Interviewer: The target is a DUF7674 domain-containing protein from Gammaproteobacteria, with the sequence: MESIEKLKNSLISLFPSFAEELVEDEPGEFEYREELSLHHIWRCFSYTASKELVQAEVKVIKSLAELVNKSVAAGGVEENAVSTCFLEHASQIGVKKALKPHLSQLARQELR

The starting nanobody, numbered sequentially rather than by an antibody scheme, is: EVQLVESGGGLVQAGGSLRLSCVASGITGGFQLAAWYRQPPGNERDWVATIVRSYTFYADSVKGRFTVSRDNAKNTLYLQMNSLEPEDTATYYCWDVKEKIWGQGTLVTVSS

Predicted complex (target, then binder):
Amino acid sequence: MESIEKLKNSLISLFPSFAEELVEDEPGEFEYREELSLHHIWRCFSYTASKELVQAEVKVIKSLAELVNKSVAAGGVEENAVSTCFLEHASQIGVKKALKPHLSQLARQELR
Amino acid sequence: EVQLVESGGGLVQAGGSLRLSCVASGITGGFQLAAWYRQPPGNERDWVATIVRSYTFYADSVKGRFTVSRDNAKNTLYLQMNSLEPEDTATYYCWDVKEKIWGQGTLVTVSS
Repeated sequence: MESIEKLKNSLISLFPSFAEELVEDEPGEFEYREELSLHHIWRCFSYTASKELVQAEVKVIKSLAELVNKSVAAGGVEENAVSTCFLEHASQIGVKKALKPHLSQLARQELR
Repeated sequence: EVQLVESGGGLVQAGGSLRLSCVASGITGGFQLAAWYRQPPGNERDWVATIVRSYTFYADSVKGRFTVSRDNAKNTLYLQMNSLEPEDTATYYCWDVKEKIWGQGTLVTVSS
């Protein structure tokens, strides 16, 4: 619960438009609580990243990469969420080249 | 030709309150997605709050003390700051996310 809020706020601070993505995907559409999971947050963020990451300032890209590196290093649900809902789709959403130079070796192994 | 002008900053004692305003000119439809940031002396700019539609998001350090709001008729974004602490000392900037412009800032100094 608290880690979900921390991730949400960290991504909003780096990419303010992510707040708009969150409110457009209203939680009442689903039977389960996916909207409150780390997986949901990374899935929603992938839309923002597909539009904005390549054009972001390098310091913003580095800060995002540090957040990703920490999530992968933490393992468990944090790693699973960022891997399956963001890193494994990096090529298809057009962010792989911009992100890769700043990722840890461990995180790069999840990159697709 | 879009301009943002912040006002309302000043010197205040710890525990006090201030209300900041950010007036926009040249934008159509008012603030749609907007944020407050602050830059403490000698430090990098920090995210404070974001407003989108009826939803608000806050950095942990200000949650419960600060309130972001807007007045569509006046093209004005507000930040109500209560229970101010010395670490809130900073230049406060309003940011229009869609126009990608900053205001010139308003200085808030909180003395102990």

Designer: Every structure and outcome here is a model's prediction, plausible but untested by experiment.

Interviewer: The first mutant is Leu33Asn + Ser54Asp + Tyr55Arg + Glu99Asn. In the binder, Leu33 of CDR1 rests on target Ser17 and Tyr55 of CDR2 on target Val23, while the other two make no lasting contact. What happens?

Designer: Predicted affinity is essentially unchanged, so the starting design remains the baseline. Asn33 hydrogen-bonds to target Glu20, and Arg55 keeps the Val23 contact while forming a salt bridge with target Glu26. Such polar pairs may only repay the cost of shedding water.

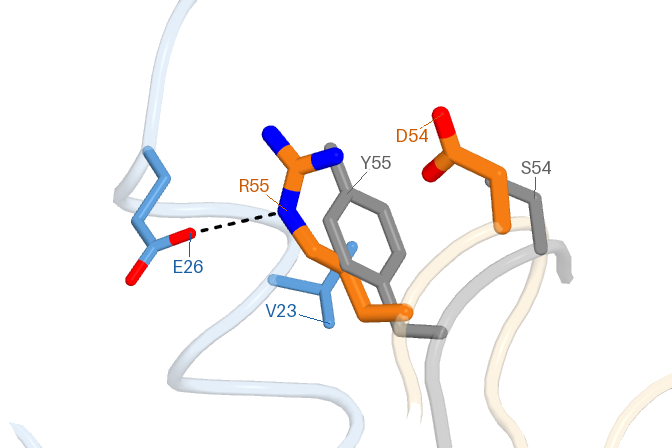
Tyr55Arg and Ser54Asp with target Val23 and Glu26, with old side chains gray, new ones orange and target residues blue. Throughout, dashed lines are the polar contacts of just the one model drawn; the description keeps to bonds found in a majority of the models.

Interviewer: What about Tyr55Ile + Trp95Leu? Tyr55 lies against target Val23, and Trp95 in CDR3 against target Pro16.

Designer: The modelled interaction gets stronger, and this becomes the baseline. Ile55 touches target Val23 and Phe30, Leu95 only grazes Pro16, and binder Glu44 pairs with target Lys59. A branched hydrocarbon plausibly suits the nonpolar patch at Val23, though either mutation could be responsible.

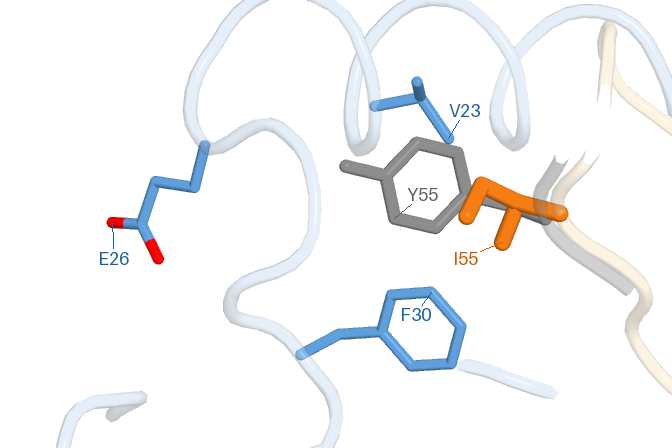
Tyr55Ile with target Val23, Glu26 and Phe30.

Interviewer: Next is Gln32Glu + Leu33Ile + Ile55Lys + Phe57Tyr. Gln32 has no stable partner. On the target, Leu33 meets Ser17 and Glu20, Ile55 meets Val23 and Phe30, and Phe57 in CDR2 covers Ile12, Ala19, Val23 and Phe30.

Designer: It comes out behind in the prediction. Glu32 sits near target Glu20, where like charges probably repel. Lys55 gains a salt bridge to target Glu26, but both it and Tyr57 lose Phe30, and Tyr57 trades Val23 for target Lys8 and Leu22.

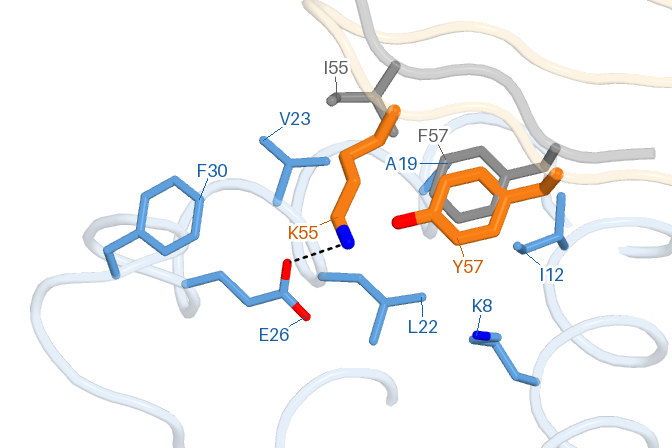
Phe57Tyr and Ile55Lys with target Ile12, Ala19, Val23, Glu26 and Phe30.

Interviewer: And Val52Ile + Ser54Asp + Tyr58Trp + Lys98Tyr? In CDR2, Val52 touches target Ala19, Glu20 and Val23, Ser54 is free, and Tyr58 brushes target Asn9. Lys98 in CDR3 forms a salt bridge with Glu20.

Designer: Predicted affinity increases, and all four mutations enter the baseline. Ile52 lies on Glu20 and Val23, Trp58 makes a backbone hydrogen bond to Asn9, and Asp54 stays free. Tyr98 both hydrogen-bonds to Glu20 and leans on it, while binder Phe57 gains target Leu22. Closer packing may explain the gain, but no mutation is isolated.

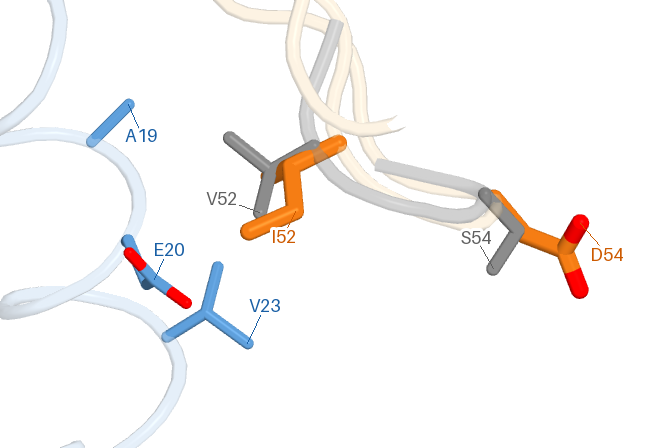
Val52Ile and Ser54Asp with target Ala19, Glu20 and Val23.

Interviewer: How does Ile55Lys + Phe57Tyr + Tyr98Lys + Glu99Asn fare? Ile55 touches target Val23, Phe57 now spans target Lys8, Ile12, Ala19, Leu22 and Val23, Tyr98 holds target Glu20, and Glu99 has no partner.

Designer: It is less likely to bind, by the model. Lys98 restores the salt bridge to Glu20, but Lys55 leaves Val23 and only skims target Glu26, and Tyr57 loses Lys8 and Val23. The charge pair apparently cannot make up for thinner nonpolar contact.

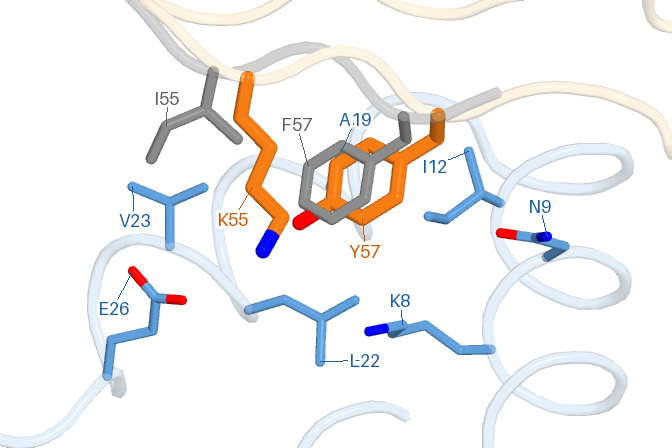
Phe57Tyr and Ile55Lys with target Lys8, Ile12, Leu22, Val23 and Glu26.

Interviewer: Consider Leu33Tyr + Arg53Thr + Val97His + Tyr98Lys. Leu33 sits on target Ser17, Arg53 grazes target Val23, Val97 in CDR3 covers target Pro16 and Ser17, and Tyr98 bonds to target Glu20.

Designer: Predicted affinity decreases sharply. The model cannot place the binder reliably, so there are no contacts to interpret. One guess is that two new rings crowd the surface around Pro16 and Ser17.

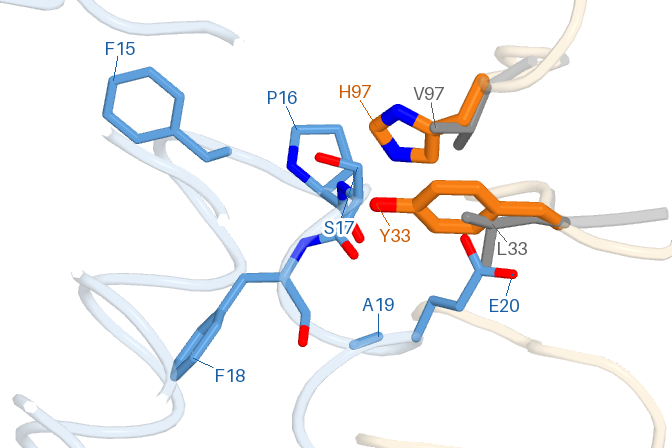
Leu33Tyr and Val97His laid onto the baseline's pose, with target Pro16, Ser17 and Glu20.

Interviewer: What of Thr50Val + Leu95Gly? Thr50 in CDR2 lightly touches target Ile12, Pro16 and Ala19, and Leu95 just reaches Pro16.

Designer: The modelled interaction gets much weaker. Val50 settles on Ala19, but Gly95 contacts nothing, and the binder's framework Tyr37 loses its hydrogen bond to the backbone of target Ser13. New polar contacts elsewhere do not compensate. Glycine may leave a cavity or loosen the base of CDR3.

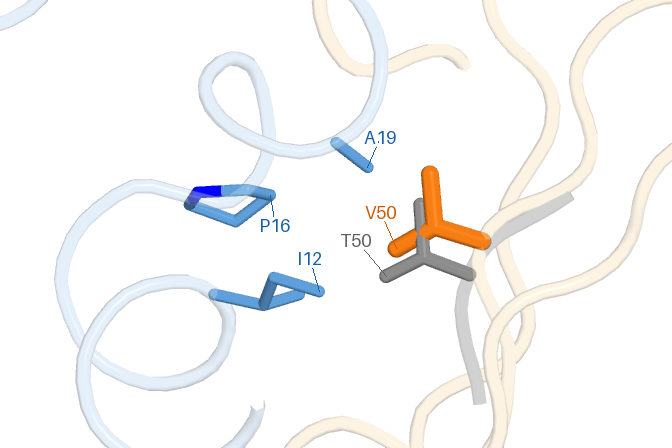
Thr50Val with target Ile12, Pro16 and Ala19.

Interviewer: Then there is Ile55Lys + Phe57Tyr + Trp58Tyr + Tyr98Lys. Ile55 and Phe57 share target Val23, Trp58 has its backbone bond to target Asn9, and Tyr98 lies on target Glu20.

Designer: This one comes out behind in the prediction. Tyr58 keeps the bond, as a backbone contact can, and Lys55 and Lys98 pair with target Glu26 and Glu20. Tyr57, however, retains only target Ile12 and Ala19. Again, salt bridges seem a poor exchange for packing.

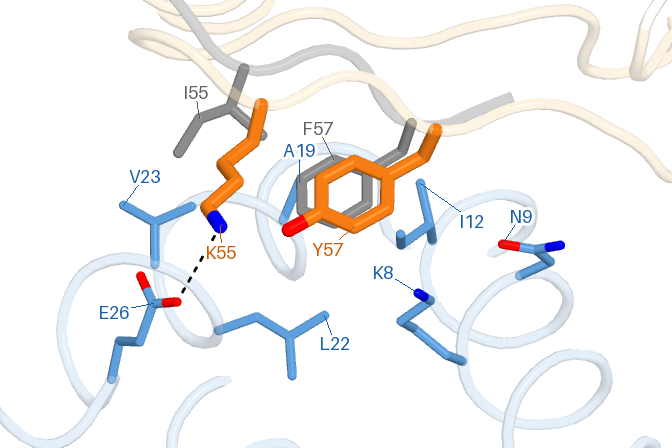
Phe57Tyr and Ile55Lys with target Ile12, Ala19, Val23 and Glu26.

Interviewer: How about Leu33Ile + Arg53Glu + Phe57Thr + Tyr98Glu? On the target, Leu33 touches Ser17, Arg53 brushes Val23, Phe57 covers the patch from Ile12 to Val23, and Tyr98 bonds to Glu20.

Designer: It is far less likely to bind, by the model, and no dependable pose emerges. Threonine is probably too small to replace the ring, and the added glutamates would face an already acidic stretch of the target.

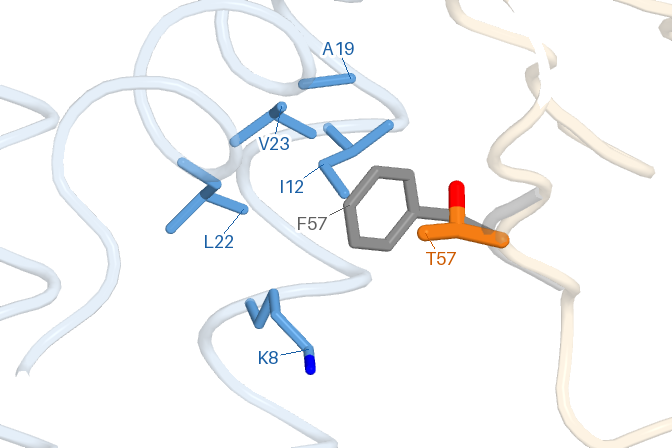
Phe57Thr laid onto the baseline's pose, with target Lys8, Ile12, Ala19, Leu22 and Val23.

Interviewer: Take Ile52Leu + Trp58Ile + Leu95Thr + Tyr98Phe. Ile52 rests on target Glu20 and Val23, Trp58 bonds to target Asn9, Leu95 skims target Pro16, and Tyr98 hydrogen-bonds to Glu20.

Designer: Predicted affinity decreases greatly, and the binder docks differently. Leu52 now meets target Ser46 and Tyr47, Phe98 meets target Arg43, Cys85 and His89, and Ile58 and Thr95 have no partners. Losing the hydroxyl that held Glu20 may contribute, but the contacts do not explain the move.

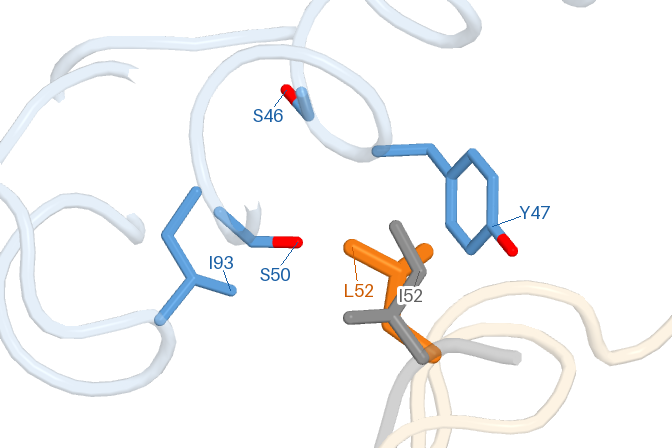
Ile52Leu with target Ser46 and Tyr47, the old binder laid onto the new pose.

Interviewer: What does Leu33Phe + Ile52Val + Ile55Leu + Phe57Tyr do? Leu33 is on target Ser17, and the other three all touch target Val23, with Ile52 also on Glu20 and Phe57 reaching across to Ile12.

Designer: It falls far behind in the prediction. Phe33 spreads over target Ser17, Ala19 and Glu20. Leu55 keeps Val23, but Val52 loses it, and Tyr57 touches nothing else. Binder Tyr37 switches its backbone partner from target Ser13 to Ile12, suggesting that the interface slips.

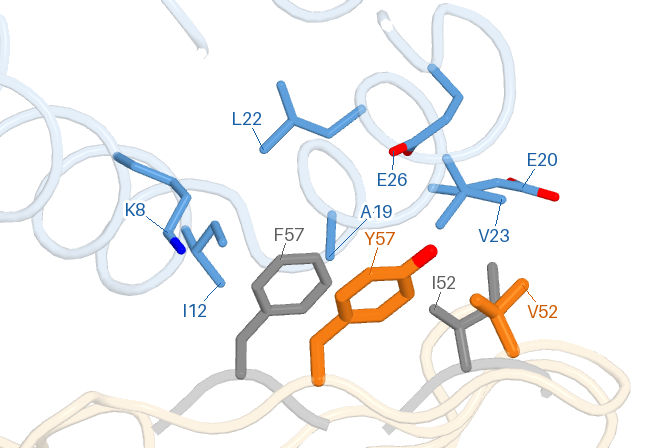
Phe57Tyr and Ile52Val with target Ile12, Ala19, Glu20 and Val23.

Interviewer: And Ile52Glu + Phe57His? Ile52 lies against target Glu20 and Val23, and Phe57 against the patch around target Ala19.

Designer: The modelled interaction becomes far weaker, with no trustworthy placement. Glu52 would put a negative charge beside Glu20, and histidine offers a smaller, more polar ring to mostly greasy neighbours. Either could be enough.

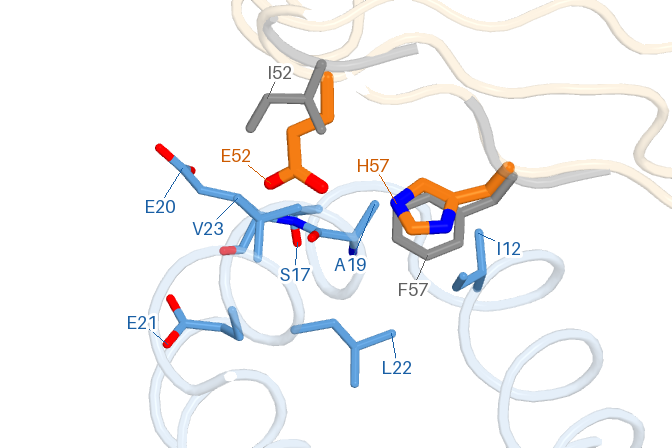
Phe57His and Ile52Glu laid onto the baseline's pose, with target Ile12, Ala19, Glu20 and Val23.

Interviewer: Now Leu33Arg + Phe57Tyr. Leu33 contacts target Ser17, and Phe57 contacts target Lys8, Ile12, Ala19, Leu22 and Val23.

Designer: Predicted affinity decreases steeply. Arg33 forms a salt bridge with target Glu20, while binder Tyr98 loses its hold on that residue, so the two may compete. Tyr57 also gives up Leu22 and Val23, perhaps because its hydroxyl shifts the ring.

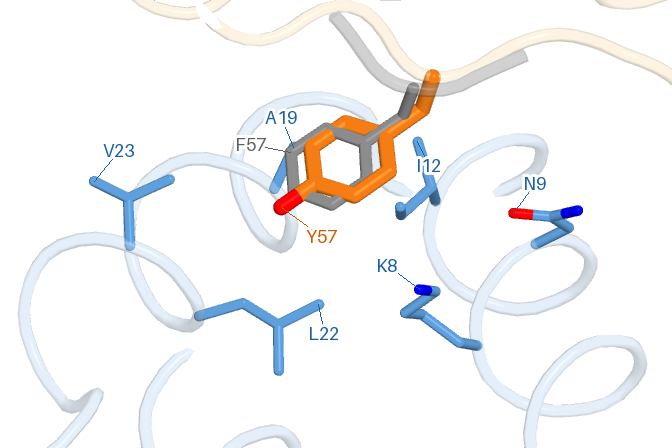
Phe57Tyr with target Lys8, Ile12, Ala19, Leu22 and Val23.

Interviewer: What comes of Arg53Phe + Phe57Trp + Trp58Arg + Tyr98Gly? On the target, Arg53 skims Val23, Phe57 covers the nonpolar patch, Trp58 bonds to Asn9, and Tyr98 holds Glu20.

Designer: By the model, it is much less likely to bind, and its position is uncertain. Tryptophan may be too bulky for the space Phe57 fills, and glycine has no side chain to offer Glu20, but these are inferences without contacts to check.

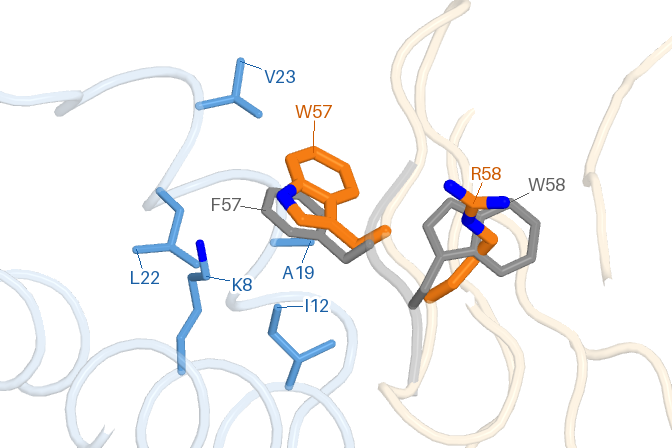
Phe57Trp and Trp58Arg laid onto the baseline's pose, with target Lys8, Ile12, Leu22 and Val23.

Interviewer: Suppose the mutations are Leu33Val + Tyr98Ala, where Leu33 touches target Ser17 and Tyr98 bonds to target Glu20?

Designer: That mutant comes out a long way behind in the prediction. Val33 touches Glu20 instead of Ser17, Ala98 reaches nothing, and binder Phe57 loses target Leu22. Shortening both side chains probably leaves this edge of the interface underfilled.

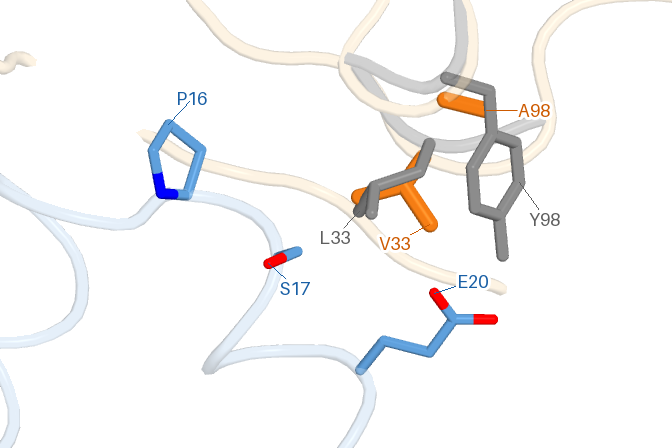
Leu33Val and Tyr98Ala with target Pro16, Ser17 and Glu20.

Interviewer: How is Leu95Trp + Tyr98Asp? Leu95 has slight contact with target Pro16, and Tyr98 lies along target Glu20.

Designer: The modelled interaction weakens a great deal. Trp95 fails to recover the Pro16 contact it had in the starting design, and Asp98 sits close to Glu20. Replacing a hydrogen bond with repulsion is a likely cause, though tryptophan may add to the cost.

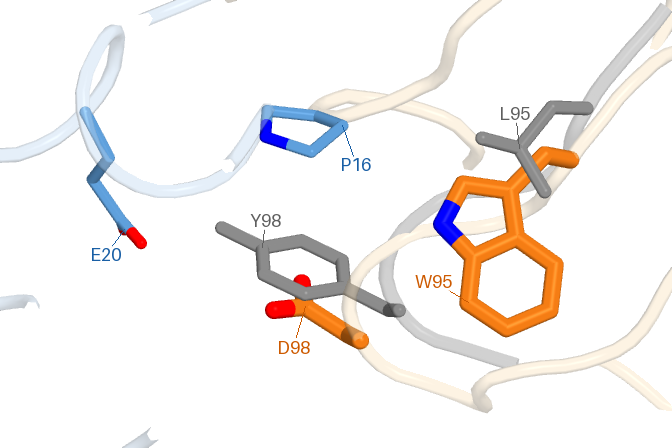
Tyr98Asp and Leu95Trp with target Pro16 and Glu20.

Interviewer: And Thr50Asn + Arg53Ser + Ile55Tyr + Phe57Leu? Thr50 brushes target Ile12, Pro16 and Ala19, Arg53 grazes target Val23, Ile55 rests on it, and Phe57 spans Ile12 to Val23.

Designer: Predicted affinity decreases heavily, and the model finds no convincing arrangement. Leucine is nonpolar but may lack the ring's breadth, and Asn50 would bring an amide to a hydrophobic surface. The individual effects cannot be separated.

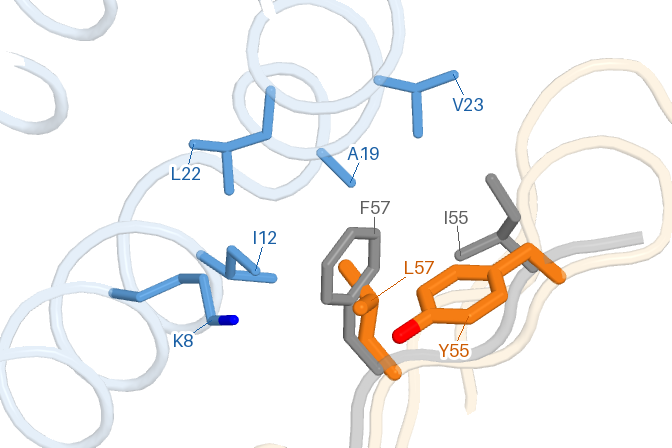
Phe57Leu and Ile55Tyr laid onto the baseline's pose, with target Ile12, Ala19, Leu22 and Val23.

Interviewer: Which design is best overall?

Designer: The one carrying Val52Ile + Ser54Asp + Tyr55Ile + Tyr58Trp + Trp95Leu + Lys98Tyr. It comes out far ahead of the start in the prediction, with a moderately confident interface. Its sequence is: EVQLVESGGGLVQAGGSLRLSCVASGITGGFQLAAWYRQPPGNERDWVATIIRDITFWADSVKGRFTVSRDNAKNTLYLQMNSLEPEDTATYYCLDVYEKIWGQGTLVTVSS

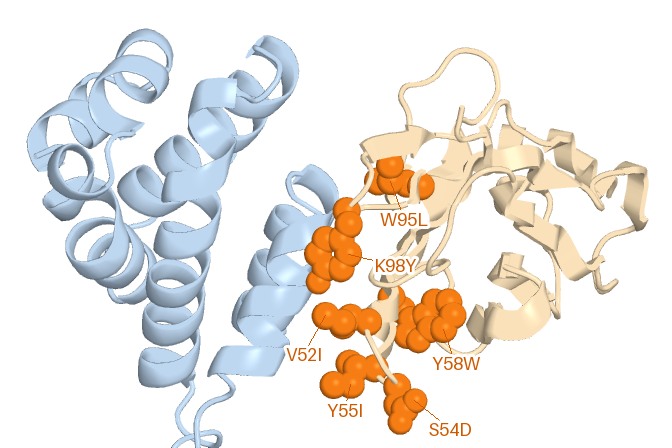
The final complex, with the target pale blue, the binder pale orange and side chains that differ from the start as orange spheres.

Interviewer: What does this target want from a binder?

Designer: The predictions favor nonpolar cover over its helical surface at Ile12, Ala19, Leu22 and Val23. The binder's Phe57 spans that patch, with branched Ile52 and Ile55 beside Val23. Every mutant replacing Phe57 fares worse, even with tyrosine, although other mutations always accompany the change.

At target Glu20, they favor binder Tyr98, which offers both a ring and a hydrogen bond. Medium-sized aliphatic residues, the binder's Leu33, Leu95 and Val97, suit the area around target Pro16 and Ser17. Framework Trp47 covers target Asn9, Ile12 and Ser13, while binder Tyr37 and Trp58 add hydrogen bonds involving backbone atoms.

The things to avoid are acidic side chains near target Glu20, very small residues at binder positions 95 and 98, and salt bridges gained at the expense of packing.